# Designing a minibinder against a NUMOD4 domain-containing protein

Target, a NUMOD4 domain-containing protein from Saprospirales: METNTTKSFWNECWAKVTTRVPTKQKDYYFSDYGRVKSIDKVTEKEQFLKGSKTIQGFMLLNLRLEGDSTQGSYIHKLVAEEFCKKENDAQKFVVHIDQDNLNNHYQNLKWMTQREMTDFQIKNGVYDPKNRKPSPLNKMNPTRVLSLKKRLKEGKTKKQILAKNFKITMAQLRKIEKGIDWGYITLEDDDNKNSSS

Starting binder, 77 residues forming two helices: QEDLTTAVYRFQMERLNEQFEEVQREFQAAERRGRRKRGFDADFELDMLEFELRELLEELQELYREFQAYQREKRRQ

Structure prediction before any mutation:
């Protein structure tokens, strides 16, 4: 959607994109206005980049690194991490104030907690409980898998009863329990989401 | 008889589940389209979709954790 935000490039500040391992031929930079560019490591030639639009509608910078690995970064998150201040450490999400996900100017970005983000979405008319589309009762999705795995870990309800309540077969429940299905979903969020190697 | 806060958490989880399904469908479609006819562009598309799936899962896990914390606090009242 077209935004009413007026662009200005005077006083534009740039920062280097940090990668896990070196890039091959170019260094990459982003600005507080949400622009992205590459600079060739040898020739120093500058090239502005648009990035890629995700299905969610965010702009993504996806880089190929040495060893043929890749690194993706949302442009709005890069900008917010460098140019926007958090009020507290619970603010883990970046929101576009004007609701234009292509407007990555730092003044349009704000760190929010999950609750703040939800309240913002309600205030701006995103939440509509009357038009909520119910999930199919017998279709597993990530949140139902999280709930089932929590109940299995607690061990307070018989597995046969859990299968009935979640409207799945015992065979399906056993696959989920063993990690054959949905194995990439974990419950370790109780220990904070800081991953350790 | 669910309170407003619970309803809002459920709405947000439903929206993220729907986004996950949409990205997952596109990832599967990209796998079918891409391998024999597209080199780098097909790999780039799959990497982008995989990144988007991982980010959605992280957000879902945080939302679920916040919902659990809310439910614990509510039970203490």

The target site spans a strand surface around Leu60, Asn62 and Tyr74, a loop bearing Ile55, a helix carrying Gln114 to Ile122, and the region from Tyr127 through Thr143 to Tyr184. All structures and binding outcomes here are computed, and none has been measured.

Each mutant is made from, and compared with, the best design so far.

## R10I, R15E, L60Y, Q68N

Predicted binding is weaker. The binder's new Tyr60 reaches target Thr143 as well as Pro142, while binder Asn17 loses its hydrogen bonds to Thr143, perhaps crowded by the ring. Binder Asn68 gives up target Lys150, and positions 10 and 15 remain peripheral.

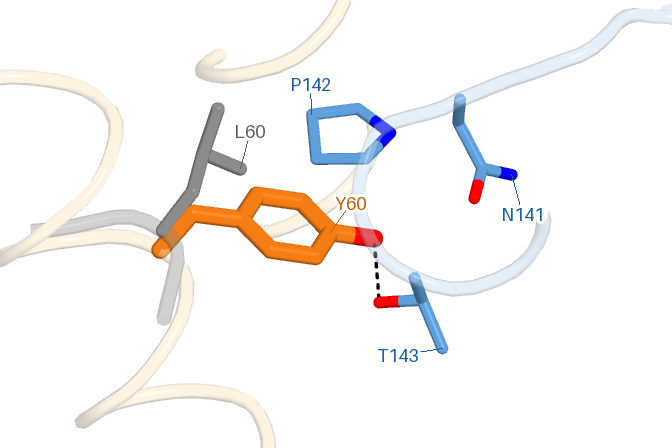
L60Y beside target Asn141, Pro142 and Thr143, with the old side chain gray, the new one orange and target residues blue. Each close-up shows one of several predicted models, with close polar atoms joined by dashes; a bond that most other predictions lack is treated as absent in the text.

## R10Q, F51Y, Q61Y, Q68K

This mutant is predicted to bind about as well, so it is not adopted. Binder Tyr51 keeps the ring's contacts with target Leu60, Gly72, Ser73 and Tyr74, adding a hydrogen bond to the Tyr74 backbone. Binder Gln10 bonds to target Arg132, Tyr61 retains the bond to target Thr186, and Lys68 leaves target Lys150. Extra hydrogen bonds need not bring a net gain.

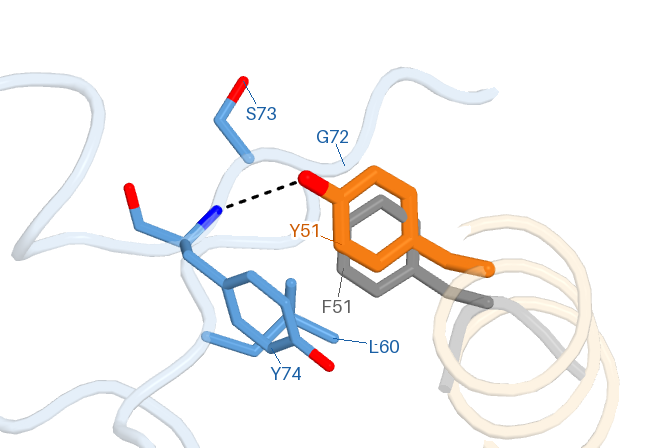
F51Y with target Leu60, Gly72, Ser73 and Tyr74.

## R15V, F51S

The pair is computed to be highly unfavorable. Binder Ser51 trades all the ring's packing for a hydrogen bond to target Asn62. Since position 15 only grazes the target before and after, the lost nonpolar cover on the strands is the likelier cause.

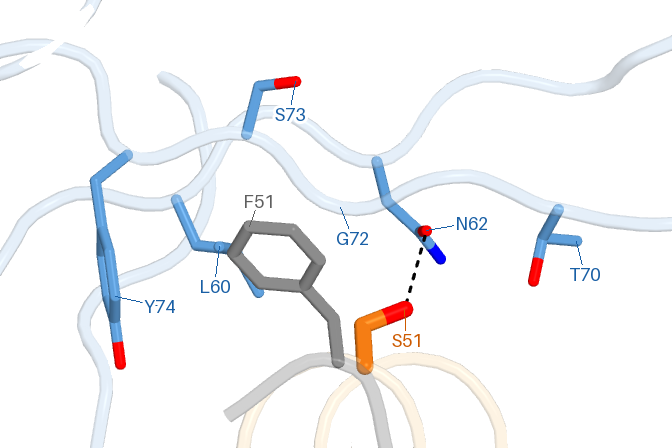
F51S with target Leu60, Asn62, Thr70 and Gly72 to Tyr74.

## Q12H, N17L, F20Y, E22D

The mutant is predicted to bind worse. Binder Leu17 touches target Trp182 but cannot reproduce asparagine's hydrogen bonds to target Asn141 and Thr143. Binder Tyr20 loses target Pro142 and Tyr184, and the shorter Asp22 hardly reaches target Ile55. These losses plausibly outweigh the packing that binder His12 adds on target Thr118 and Gln121.

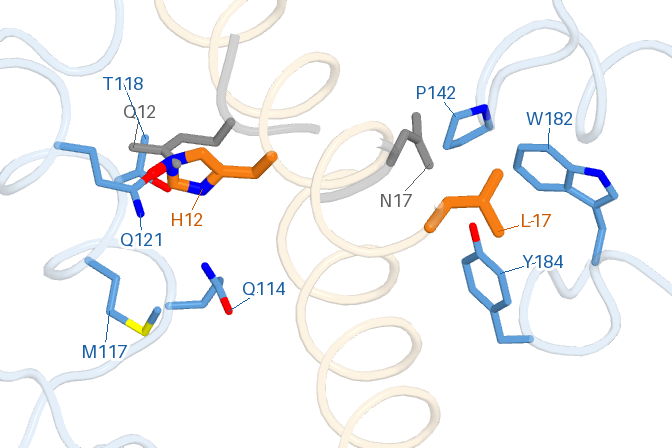
Q12H and N17L with target Thr118, Gln121, Pro142, Trp182 and Tyr184.

## Y64K, Q68W

These substitutions are predicted to be harmless, but offer no gain and are dropped. Binder Lys64 only brushes target Leu146 and Ser147, where tyrosine rested, and Trp68 finds no lasting partner. This edge of the interface appears tolerant.

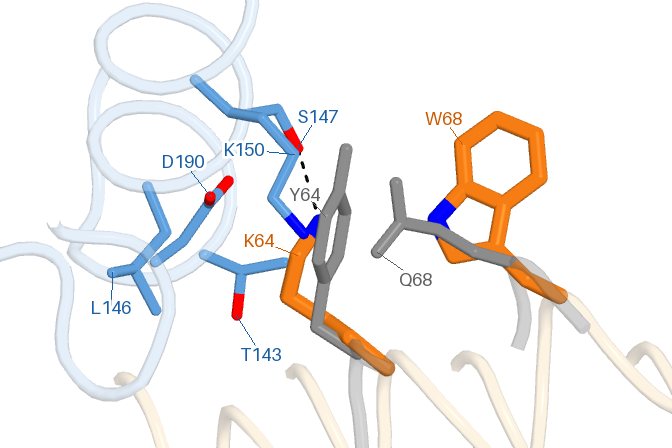
Y64K and Q68W near target Thr143, Leu146, Ser147 and Lys150.

## E2L, E18L, E52Q, Q68H

Here predicted binding is weaker. Binder Glu52 accepted hydrogen bonds from the backbone of target Ile55 and Gln56, a role suited to a carboxylate, whereas Gln52 merely touches target Thr54. Neither new leucine engages the target, and binder His68 bonds to target Lys150. The lost backbone bonds may contribute, though no substitution is isolated.

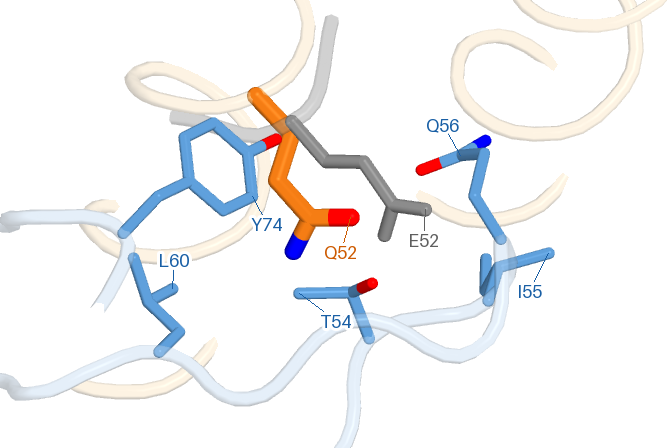
E52Q with target Thr54, Ile55, Gln56, Leu60 and Tyr74.

## M13Q, F40L

Predicted binding is essentially unchanged, and the starting design stays. Binder Gln13 still lies against target Thr143, and Leu40 against target Arg64. Neither contact seems to need its original side chain.

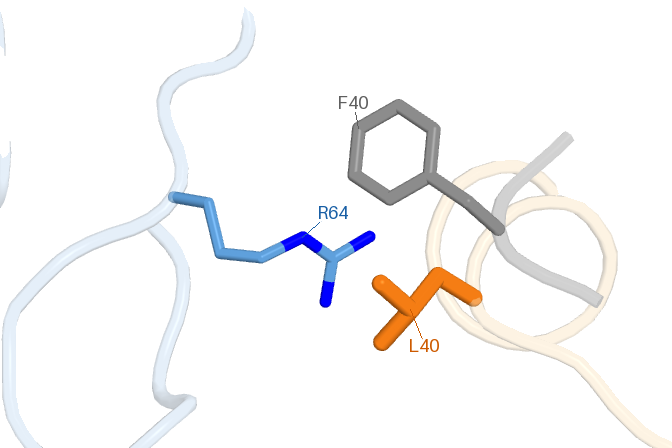
F40L beside target Arg64.

## E22Y, F51N, L56Y, E62M

This combination is predicted to be very harmful. No reliable bound arrangement emerges, so the new contacts cannot be read. The original side chains met target Ile55, the strand surface, Gln56, Lys92 and Phe93. A small polar residue at binder position 51 is again a suspect.

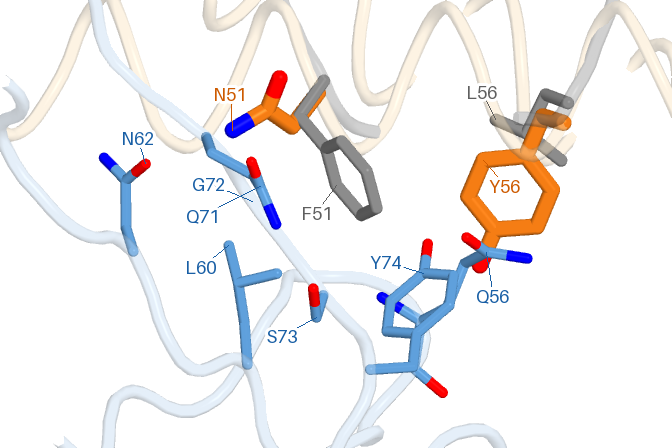
F51N and L56Y overlaid on the earlier design's pose, with target Gln56, Leu60, Asn62 and Gly72 to Tyr74.

## F44W, L57I

The computed effect is neutral, and neither substitution is kept. Binder Trp44 spreads from target Asn62 onto Leu63, Arg64 and Thr70. Binder Ile57 holds target Tyr184 and Ile185 but loses Pro142. Gains and losses may cancel, or both may be minor.

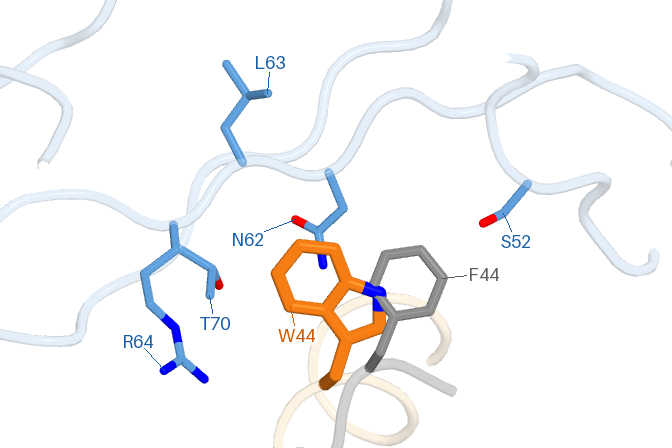
F44W with target Ser52, Asn62, Leu63, Arg64 and Thr70.

## N17Q, F44R, E52Q, Q61R

Predicted binding is much weaker. Binder Gln17, just a methylene longer than asparagine, loses target Asn141 and Thr143. Binder Gln52 and Arg61 forfeit hydrogen bonds to the target backbone, and Arg44 brings positive charge close to target Arg64. Any of these could contribute.

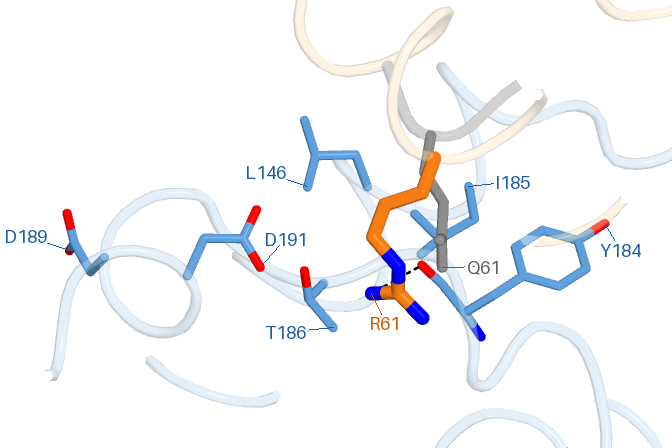
Q61R with target Leu146, Tyr184, Ile185 and Thr186.

## Q12T, D47N

The mutant is predicted to bind better and becomes the best design so far. Binder Thr12 preserves the hydrogen bond to target Gln121. Binder Asn47 adds a hydrogen bond to target Thr70, which aspartate only touched. An amide can donate as well as accept, and may cost less to bury than a charge.

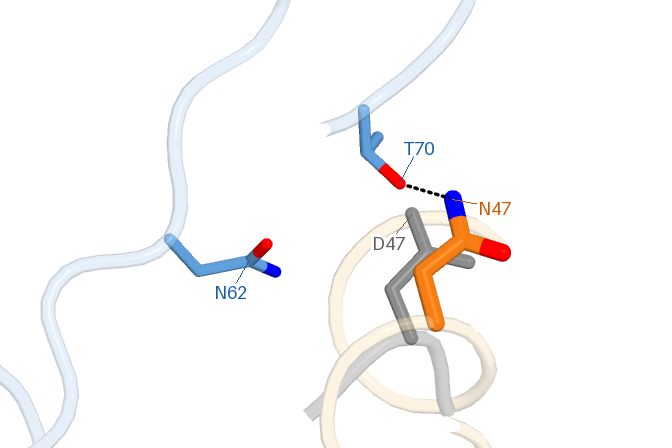
D47N beside target Asn62 and Thr70.

## T12Q, Q68A

Predicted binding holds steady, so Thr12 and Gln68 stay in the binder. The restored Gln12 bonds to target Thr118 and Gln121, while Ala68 loses target Lys150. This hints that Asn47 supplied the previous gain, although the accompanying Q68A prevents a clean test.

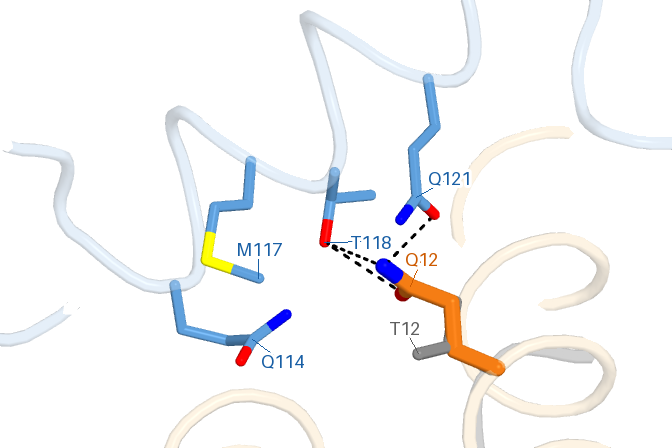
T12Q with target Gln114, Met117, Thr118 and Gln121.

## F11W, F51V, E52Q, L63V

The set is predicted to be harmless, without improving enough to be kept. Binder Trp11 adds target Val126 to its contacts with Tyr127 and Arg132, and Val63 still meets target Gln114. Binder Val51 touches only target Gly72, and Gln52 retains a backbone bond to target Ile55.

Neither Phe51 nor Glu52 is therefore indispensable in this setting. Valine's nonpolar character may suit position 51 better than serine or asparagine, or new salt bridges to target Lys133 and Arg64 may compensate.

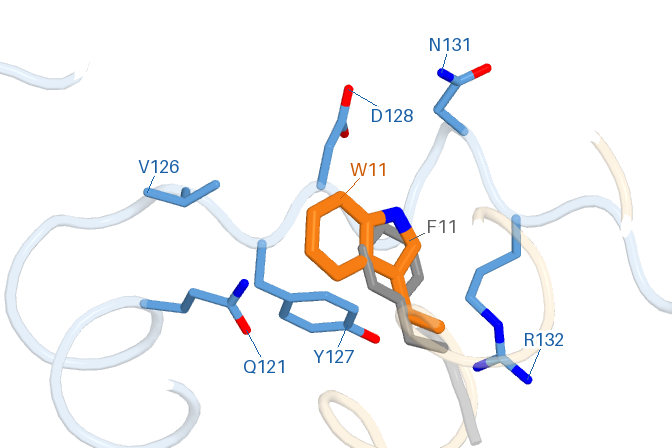
F11W with target Val126, Tyr127, Asp128 and Arg132.

## E26L, M48E, L63V, E66D

These substitutions are computed to be favorable, and all are carried into the best design so far. Binder Leu26 offers target Ile55 a nonpolar partner in place of a charged one. Binder Glu48 hydrogen-bonds to target Ser52 while keeping methionine's contacts with target Leu60 and Asn62.

Binder Val63 and Asp66 remain against target Gln114, and Asp66 gains a salt bridge and a backbone hydrogen bond with target Arg115. The improvement belongs to the set as a whole.

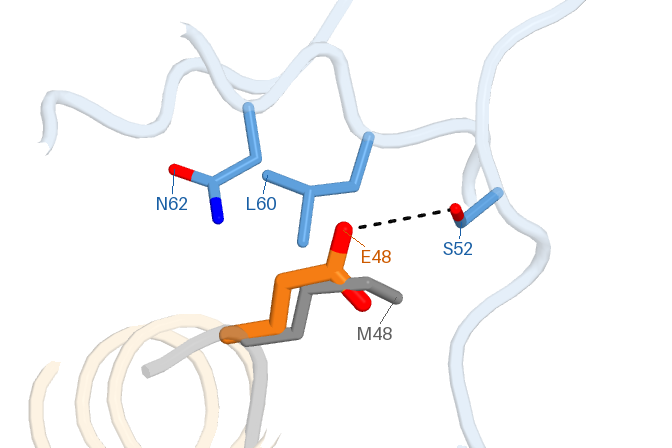
M48E with target Ser52, Leu60 and Asn62.

## E18D, E21D, E55T, L56T

This mutant is predicted to bind far worse. The binder shifts, with Asp18 exchanging target Lys133 for Tyr127 and Arg132, and Asp21 losing the salt bridge to target Lys139. Binder Thr55 and Thr56 hydrogen-bond to target Tyr74 and Gln56, but the start of the first helix loses packing on target Ile122 and Tyr127. Shorter side chains may be unable to reach their partners without displacing the binder.

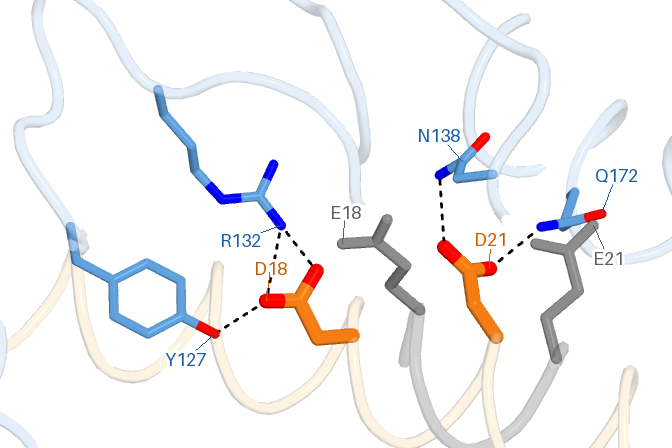
E18D and E21D near target Tyr127, Arg132 and Asn138, with the old binder overlaid on the new pose.

## What this target wants from a binder

The best design overall carries Q12T, E26L, D47N, M48E, L63V and E66D. It is predicted to bind better than the start, with a confidently modelled interface.

Final sequence: QEDLTTAVYRFTMERLNEQFEEVQRLFQAAERRGRRKRGFDADFELNELEFELRELLEELQEVYRDFQAYQREKRRQ

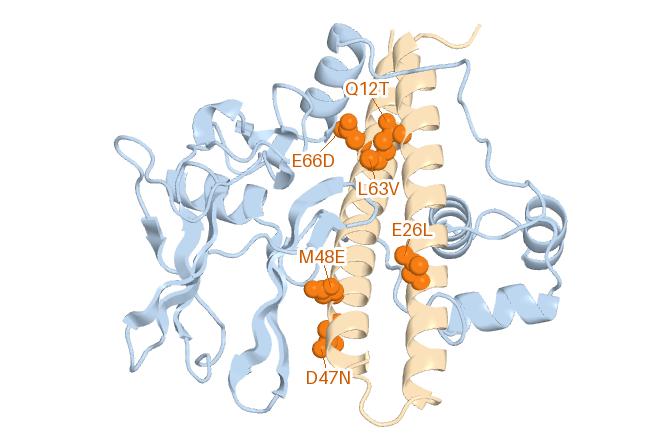
The final complex, with the target pale blue, the binder pale orange and side chains that differ from the start as orange spheres.

The predictions favor nonpolar cover from binder Phe51 on the target's strands, Val8 and Phe11 around target Tyr127, Phe20 and Leu57 around target Tyr184, and Leu26 on target Ile55. Position 51 also accepts tyrosine and, in one combination, valine.

Among polar contacts, they favor binder Asn17 at target Thr143, Asn47 at target Thr70, Glu48 at target Ser52, and probably Glu52 at the target's Ile55 loop. Acidic partners suit the target's basic residues: binder Glu14 for Arg132, Glu18 for Lys133, Glu21 for Lys139 and Asp66 for Arg115. Binder positions 13, 40, 64 and 68 appear more forgiving.

The predictions argue against small polar residues at binder position 51, replacing Asn17, and shortening positions 18, 21, 55 and 56 together. Because substitutions always come in groups, each single-position preference remains an inference.